Reading an antibody interface on a PadR family regulator

The target is a PadR family transcriptional regulator from a Clostridiaceae bacterium, possibly just one domain of it: MNQTNPKSGTAEGMRDNFKKATVEMLILHLLSEKTMYVYQMIQDIEILSKGHYKVATLYPAIYRLQKFGYIEEHDKKVSEDNRLRRYYRITDAGHVYLKALKDDYNHLSKGVQSILKSHPQ

The starting design is an antibody Fv with a heavy and a light chain: VH: EVQLVQSGAEVKKPGESLRISCKGSGYKFTSYRITWVRQMPGKGLEWMGRILPLISEINYSPSFQGHVTISADKSISTAYLQWSSLKASDTAMYYCARIDADLGGAFDYWGQGTLVTVSS VL: DIQMTQSPSSLSASVGDRVTITCRASQSIESDFNWYQQKPGKAPKLLIYAASNLQSGVPSRFSGSGSGTDFTLTISSLQPEDFATYYCQQLDYLGLYTFGQGTKVEIK

In silico complex, binder last:
């Protein structure tokens, strides 16, 4: 089987890497506001990003965040669309991690912007 | 039982400072946001801002940004609302409430209110 | 900025009446829409959260509905203890809460 990512060295491949690097921060941010089920998070990410951030699934990120204790399964509830759904909630450790992720992202983003606006000497 | 108990009524003059408090009990205080709501005499409810005590994350309503300070002391399960220089227009009832993420961010428990009167 | 307009600002009704209160947001929102009851001299009390969910301990005569810009609180059969002021509240996409101006329900 080919182990090489076919998008390597493309803008699409770099966009996918950016999403992998940031999606956990977005999940934690949404769950810091309210408990949610997975499809709800997928929809809100697209809506809140004004269509610029779309994901087909969050389950790999959800699994990873659960494994590290940053989120946990909440009791199943009937959602607004009358379906029984598994809700997730952020933990205290998740709140601490989210703050660190936001702080690091903001710091790096400012640094990147500073470079992009500069003229090299 | 979840309770939010606020400090007592205050009578102040313009220009004085004031800090009022909201003590939470019966739940894990640091894990829930606490919010402040103003109600001027005979008027409706106005959201002022909120804090997550665990990490001291504070968000203000644009109408109150720079006019009040929200803070918390985790060690005594207490949130604060503070003015550095009161105005007569700050005369109002002030409520604290708990924000519950399980209820879509609704305010599920409220303090009894603190009446602040600012007059010459 | 999202503005909330409650209608009516006040109403008079008799015990047993069906009462309907509406809130209109100036912009479409998802489902983060709540209703509170406040009696004179008391703190507000949560009735409905996320547009249509009854808070624990709230009688089933209260119901909420709506989406987008228009939300409704209904009291199916008004009781003596329901004479109060009712507030809608929205949490917008920017994380800002806004209350409606309130609807006072008075005895006829």
């Amino acid at each position: 089987m080919n182990q090489t990512n076919p998008k390597s060295g493309t803008a699409e491949g770099m966009r996918d890497n950016f999403k992998k690097a940031t999606v956990e921060m977005l999940i934690l941010h949404l769950l810091s506001e309210k408990t949610m089920y997975v499809y709800q998070m997928i929809q809100d990410i697209e809506i809140l990003s004004k269509g610029h951030y779309k994901v087909a699934t969050l389950y790999p990120a959800i699994y990873r965040l659960q494994k590290f204790g940053y989120i946990e399964e909440h009791d199943k509830k009937v959602s607004e669309d009358n379906r029984l759904r598994r809700y997730y909630r952020i933990t205290d450790a998740g709140h601490v991690y989210l703050k660190a992720l936001k702080d690091d992202y903001n710091h790096l983003s400012k640094g990147v912007q500073s470079i992009l606006k500069s003229h090299p000497q | 039982e979840v309770q939010l108990v606020q400090s007592g009524a205050e009578v102040k003059k313009p220009g004085e400072s004031l800090r009022i408090s909201c003590k939470g009990s019966g739940y894990k205080f640091t894990s829930y946001r606490i919010t402040w709501v103003r109600q001027m005499p005979g008027k409706g409810l106005e959201w002022m801002g909120r804090i997550l005590p665990l990490i001291s994350e504070i968000n203000y309503s644009p109408s109150f940004q720079g006019h009040v300070t929200i803070s918390a002391d985790k060690s005594i399960s207490t949130a604060y609302l503070q003015w550095s220089s009161l105005k007569a227009s700050d005369t109002a009832m002030y409520y604290c409430a708990r924000i519950d993420a399980d209820l879509g961010g609704a305010f599920d428990y409220w303090g009894q209110g603190t009446l602040v009167t600012v007059s010459s | 900025d999202i503005q909330m307009t409650q209608s009516p600002s006040s109403l008079s009704a008799s015990v047993g009446d069906r009462v309907t209160i509406t809130c209109r947001a100036s912009q479409s929102i998802e489902s983060d829409f709540n209703w509170y009851q406040q009696k004179p001299g008391k703190a507000p009390k949560l009735l409905i959260y996320a547009a249509s969910n009854l808070q624990s301990g709230v009688p089933s005569r209260f119901s909420g509905s709506g989406s987008g810009t228009d939300f409704t609180l209904t009291i199916s059969s008004l009781q003596p203890e329901d004479f109060a002021t009712y507030y809608c509240q929205q949490l917008d996409y920017l994380g800002l809460y806004t209350f409606g101006q309130g609807t006072k329900v008075e005895i006829k």

Structures and outcomes here are all computed, and no binding has been measured. Numbering runs sequentially along each chain, and antibody residues are marked heavy or light.

In CDR-H1, heavy K28 forms a salt bridge with target D92, heavy S31 hydrogen-bonds to that same aspartate, and heavy R33 bonds to the backbone of target S32. In CDR-H2, heavy L52, L54 and I55 lie along the target helix bearing D92, H95, V96 and K99, while heavy R50 and E57 pair with target E33 and K102, respectively. In CDR-H3, heavy A101 meets the target's K34–T35 loop and heavy D102 reaches target H74 on a strand. Light D32 pairs with target K34, and light Y93 rests on target L48.

Round 1. Heavy L52 packs against target H95, and heavy D102 touches and hydrogen-bonds to target H74. What happens with heavy L52W and D102N?

Result: The variant is predicted to bind more weakly. The tryptophan touches target S32 and H95, and the asparagine touches target T35 and H74 without the hydrogen bond. Heavy R33 gains a salt bridge to target E33, and heavy L54 reaches target V96. These added contacts bring no benefit, and either substitution could be responsible.

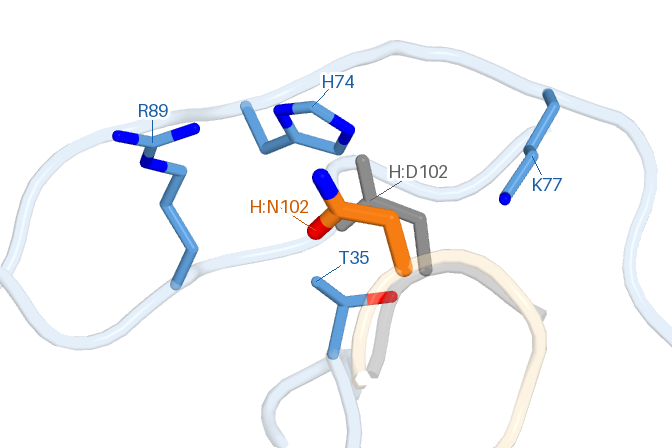
Heavy D102N beside target T35, H74, K77 and R89, with the old side chain gray, the new one orange and the target blue. In every panel, a dashed line is a polar contact in that particular model; the discussion ignores those that don't recur across predictions.

Round 2. From the same starting contacts with target H95 and H74, what about heavy L52Y with D102N?

Result: Again, predicted binding is weaker. The tyrosine hydrogen-bonds to target H95, the asparagine makes a backbone hydrogen bond with target K77, and light Y93 gains bonds to target H29 and D44. Heavy L54 loses target H95. An aromatic at heavy 52 may disturb the fit along the helix, but both rounds share D102N, so the cause stays open.

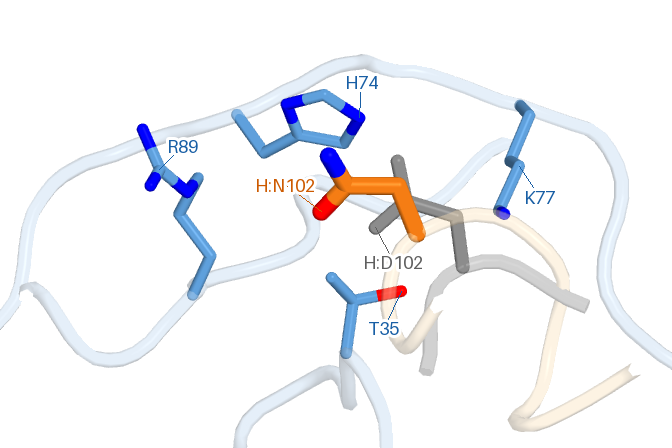
Heavy D102N near target T35, H74, K77 and R89.

Round 3. What if the aspartate bonded to target H74 becomes a nonpolar ring, through heavy D102F alone?

Result: This design is predicted to bind more tightly and becomes the best design so far. The phenylalanine packs against target T35, H74 and R89. Covering that surface with a larger side chain probably outweighs the hydrogen bond, and may spare the cost of stripping water from a carboxylate.

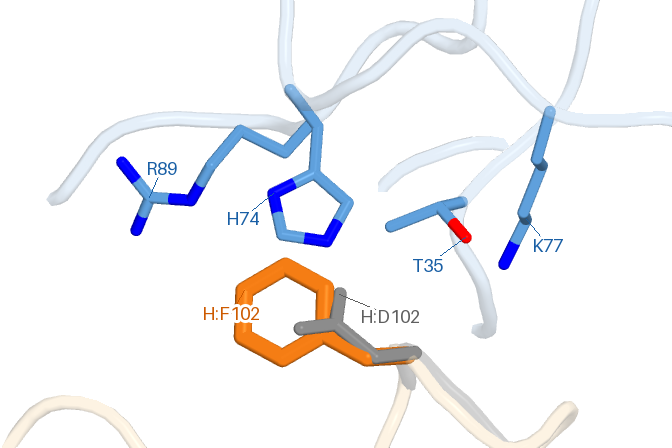
Heavy D102F among target T35, H74, K77 and R89.

Round 4. Heavy R33 bonds to the backbone of target S32, and heavy R50 pairs with target E33. How do heavy R33N and R50Q fare?

Result: Predicted binding is far weaker, and the complex cannot be placed reliably. Shorter, neutral side chains probably lack the reach and charge to hold this acidic helix end, though the two losses cannot be separated.

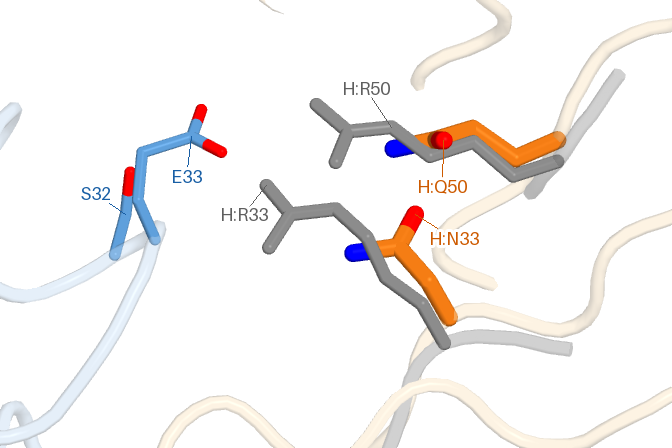
Heavy R33N and R50Q with target S32 and E33.

Round 5. Heavy A101 packs on target K34 and shares a backbone hydrogen bond with target T35. What does heavy A101K do?

Result: It is predicted to bind more weakly. The lysine only grazes target K34, T35 and D92, and the backbone bond is gone. A long, positive side chain beside target K34 may keep the loops from meeting closely.

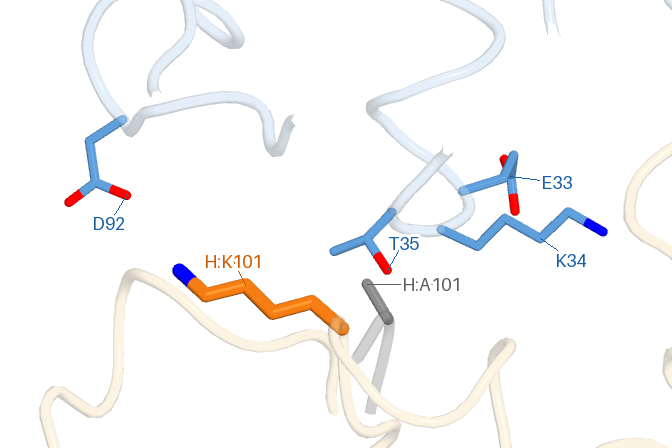
Heavy A101K near target E33, K34, T35 and D92.

Round 6. Take heavy R33, on the backbone of target S32, and heavy A101, on target K34 and T35. What follows from heavy R33K and A101I?

Result: The prediction is weaker binding. The lysine keeps the backbone bond and adds a salt bridge to target E33; the isoleucine keeps alanine's contacts and also touches target E33. The contacts do not explain the decline.

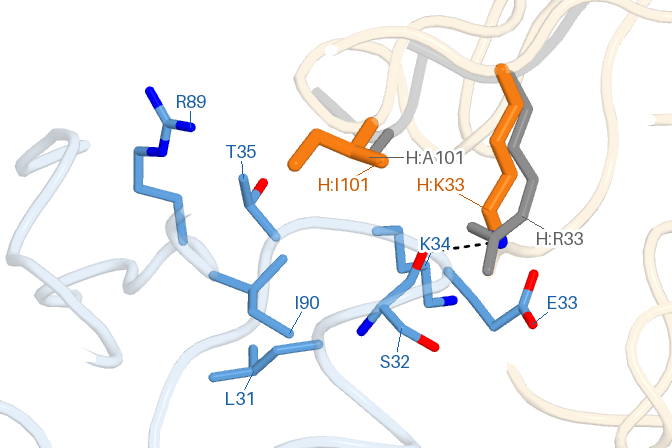
Heavy A101I and R33K around target S32, E33, K34 and T35.

Round 7. In CDR-L1, neither light I29 nor light S31 touches the target consistently. What comes of light I29R and S31N?

Result: The pair is predicted to bind more tightly, and both substitutions are carried forward. The arginine has no lasting contact, the asparagine brushes target K34 and E80, and light Y93 gains a backbone hydrogen bond with target H29. The benefit may be indirect, through how the light-chain loops settle.

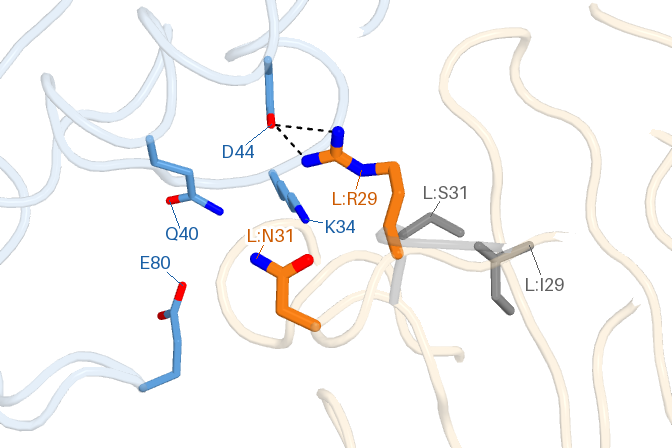
Light I29R and S31N with target K34, Q40, D44 and E80.

Round 8. Light E30 has no regular partner, while light D32 forms a salt bridge with target K34. What is the effect of light E30I and D32S?

Result: Predicted binding tightens, making this the best design so far. The isoleucine stays off the target and the serine hardly reaches target K34, but light N31 now packs against that lysine and makes a backbone hydrogen bond with it. Light R29 sits near the like-charged target K50, and heavy L54 loses target H95. Removing negative charge may ease the approach to nearby target acids, though neither substitution is tested alone.

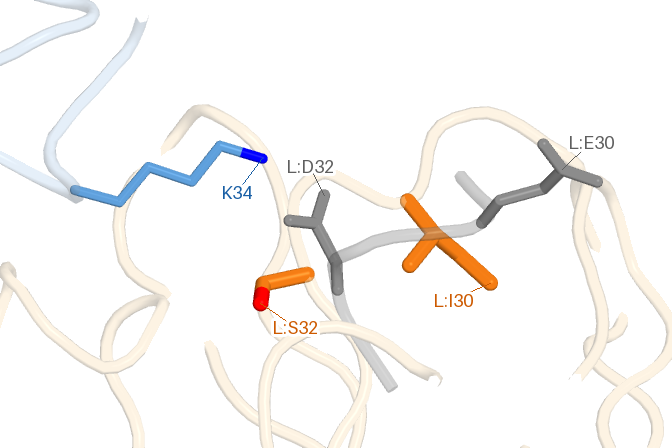
Light D32S and E30I beside target K34.

Round 9. Heavy G105, in CDR-H3, just skims target E33 and K34. How does heavy G105Y compare?

Result: The variant is predicted to bind far more weakly, with no dependable docked arrangement. There may be no room for a ring here, or the loop may need a backbone shape that glycine allows.

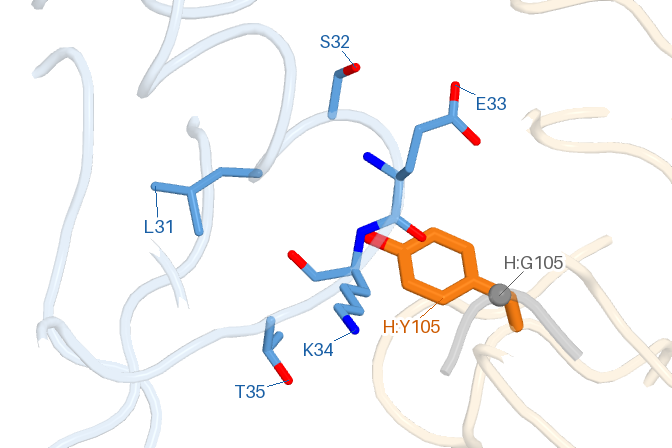
Heavy G105Y with target residues L31 through T35.

Round 10. Heavy G104 lightly touches target K34. Light Y93, in CDR-L3, now packs on target L30, D44 and L48 and hydrogen-bonds with target H29 and D44. What about heavy G104N with light Y93I?

Result: Much weaker binding is predicted. The asparagine packs on target K34, but the isoleucine retains only target L48, and light R29 leaves target K50. Losing the ring's broad contact is a likely cause, although replacing the glycine may contribute.

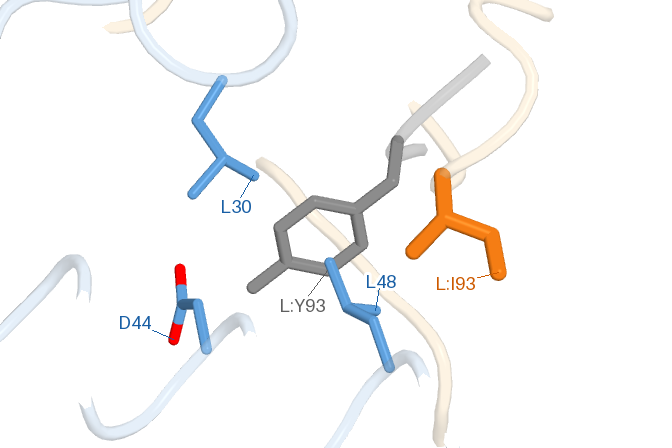
Light Y93I facing target L30, D44 and L48.

Round 11. Heavy S31 hydrogen-bonds to target D92, and heavy R50 pairs with target E33. Where do heavy S31N and R50K lead?

Result: This design is predicted to bind more weakly. The lysine preserves the salt bridge, but the asparagine scarcely meets target D92. Heavy I55 gains target H95, heavy F102 makes a backbone bond with target K77, and light R29 leaves target K50. The lost serine bond could matter, as could arginine's broader hydrogen-bonding group.

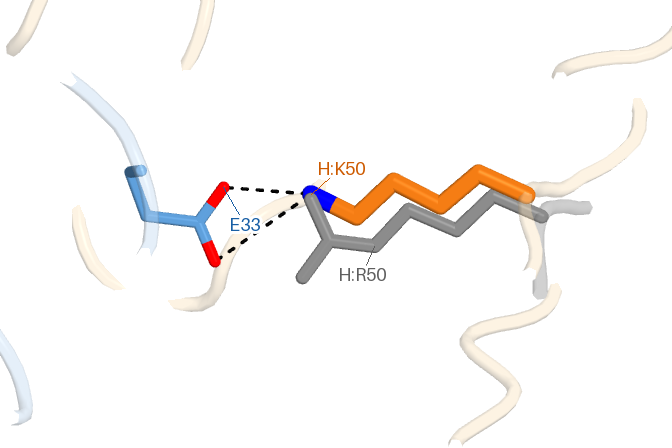
Heavy R50K beside target E33.

Round 12. Heavy F102 currently lies against target T35 and H74. What happens with heavy F102R?

Result: Predicted binding is about the same, and phenylalanine stays. The arginine packs on the same residues, suggesting that a large side chain can serve here without being aromatic.

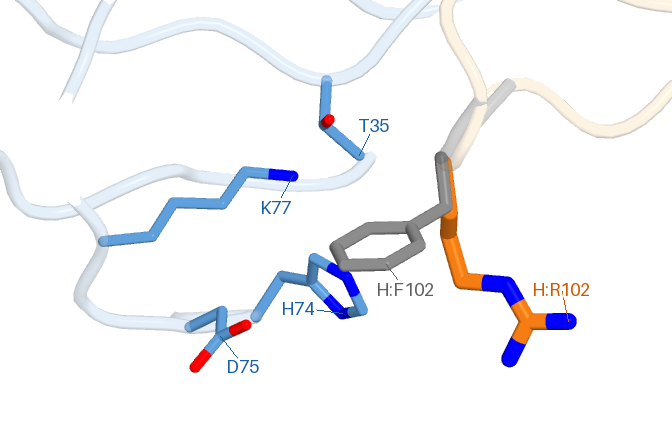
Heavy F102R near target T35, H74, D75 and K77.

Round 13. Heavy L54 packs on target D92, and heavy G105 skims target E33 and K34. What if heavy L54R accompanies G105Y?

Result: The prediction is far weaker binding, with no trustworthy placement. G105Y did this alone, so we learn little about arginine at heavy 54.

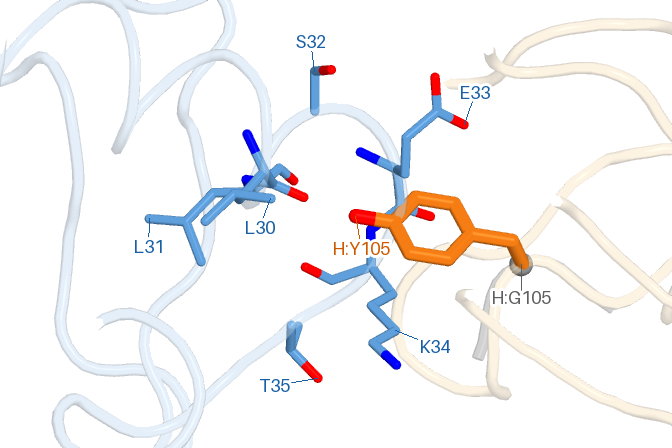
Heavy G105Y, overlaid on the earlier design's pose, with target residues L30 through T35.

Round 14. Return to the ring on target T35 and H74. What does adding a hydroxyl through heavy F102Y do?

Result: It is predicted to bind about as tightly, so phenylalanine remains. The tyrosine keeps the packing, touches and hydrogen-bonds to target R89, and makes a backbone bond with target K77. These bonds may only replace those otherwise made with water.

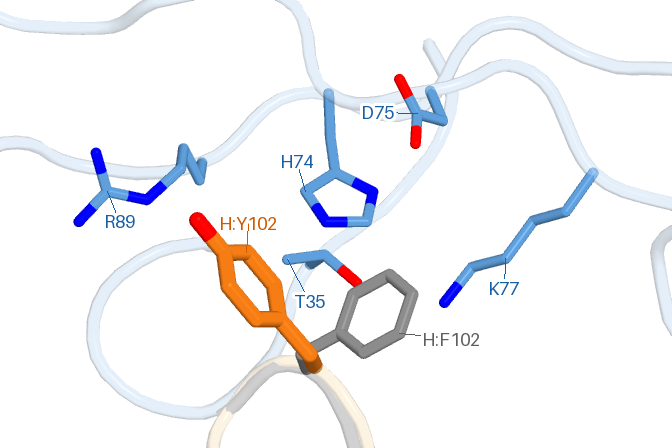
Heavy F102Y among target T35, H74, K77 and R89.

Round 15. Heavy R50 pairs with target E33, and light Y93 spans target H29, L30, D44 and L48. How do heavy R50N and light Y93S fare?

Result: They are predicted to bind much more weakly, and the model finds no convincing complex. Giving up both a charge pair and a broad packing surface probably leaves too little to hold it.

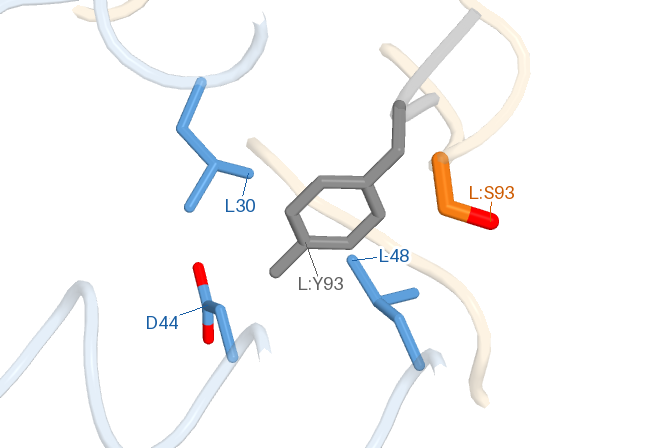
Light Y93S, overlaid on the earlier design's pose, with target L30, D44 and L48.

Round 16. Light Y93 packs on target L30, D44 and L48 and bonds to the aspartate, while light L94 grazes target E33. What about light Y93F and L94V?

Result: Predicted binding is essentially unchanged, and the pair is not kept. Phenylalanine retains the packing and the backbone bond with target H29, losing the bond to target D44. Valine still grazes target E33. The ring seems to matter more than its hydroxyl.

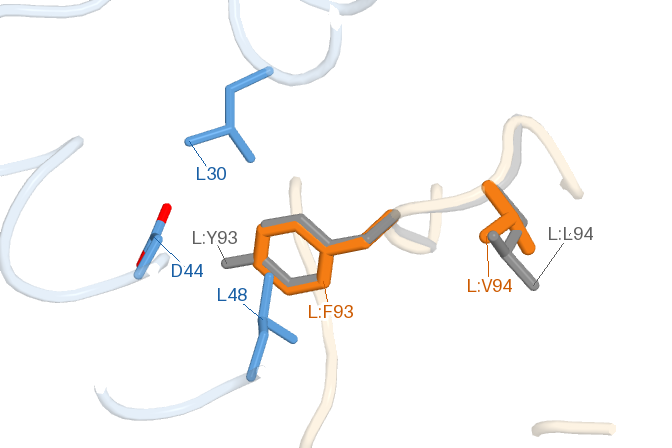
Light Y93F and L94V with target L30, D44 and L48.

Round 17. Heavy R33 and R50 hold target S32 and E33, respectively. What follows from heavy R33P and R50T?

Result: The variant is predicted to bind far more weakly. Neither new residue keeps a consistent target contact. Both are short and uncharged, and proline may also strain its loop.

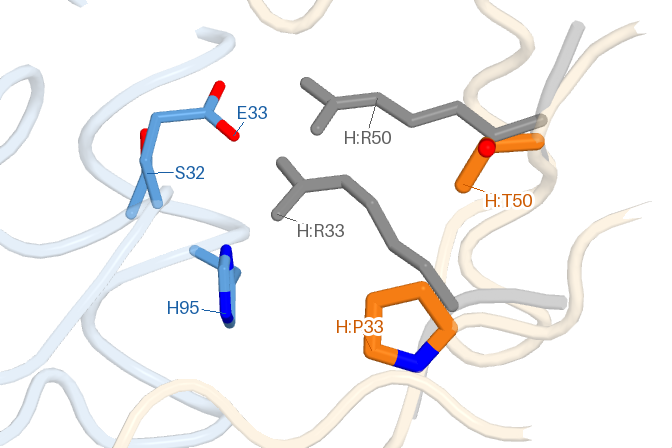
Heavy R33P and R50T with target S32, E33 and H95.

The best design overall comes from round 8 and carries heavy D102F with light I29R, E30I, S31N and D32S. It is predicted to bind far more tightly than the start, with a confidently modelled interface.

Its sequence is: VH: EVQLVQSGAEVKKPGESLRISCKGSGYKFTSYRITWVRQMPGKGLEWMGRILPLISEINYSPSFQGHVTISADKSISTAYLQWSSLKASDTAMYYCARIDAFLGGAFDYWGQGTLVTVSS VL: DIQMTQSPSSLSASVGDRVTITCRASQSRINSFNWYQQKPGKAPKLLIYAASNLQSGVPSRFSGSGSGTDFTLTISSLQPEDFATYYCQQLDYLGLYTFGQGTKVEIK

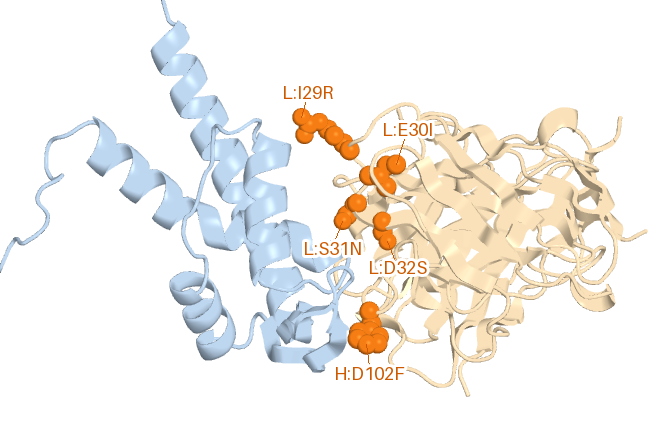
The final complex, with the target pale blue, the binder pale orange and side chains that differ from the start as orange spheres.

What does this target want? The predictions favor arginines at heavy 33 and 50, facing the backbone of target S32 and the charge of target E33, although neither is changed alone. They favor a large side chain at heavy 102 over target T35 and H74, with phenylalanine, tyrosine and arginine about equal. An aromatic ring at light 93 appears to suit target L30, D44 and L48.

Near the target's K34–T35 loop, the predictions favor small residues: alanine at heavy 101, glycine at heavy 105 and, less certainly, at heavy 104. They also favor a CDR-L1 without its two acids, with light N31 meeting target K34. Along the helix from target D92 to K99, the best design keeps heavy K28 and S31 as polar partners and heavy L52, L54 and I55 for packing.

The predictions argue against lysine at heavy 101, tyrosine at heavy 105, and combinations that shorten the arginines or remove the ring at light 93. Aromatics at heavy 52 remain suspect. Extra hydrogen bonds and salt bridges do not by themselves ensure tighter predicted binding on this surface.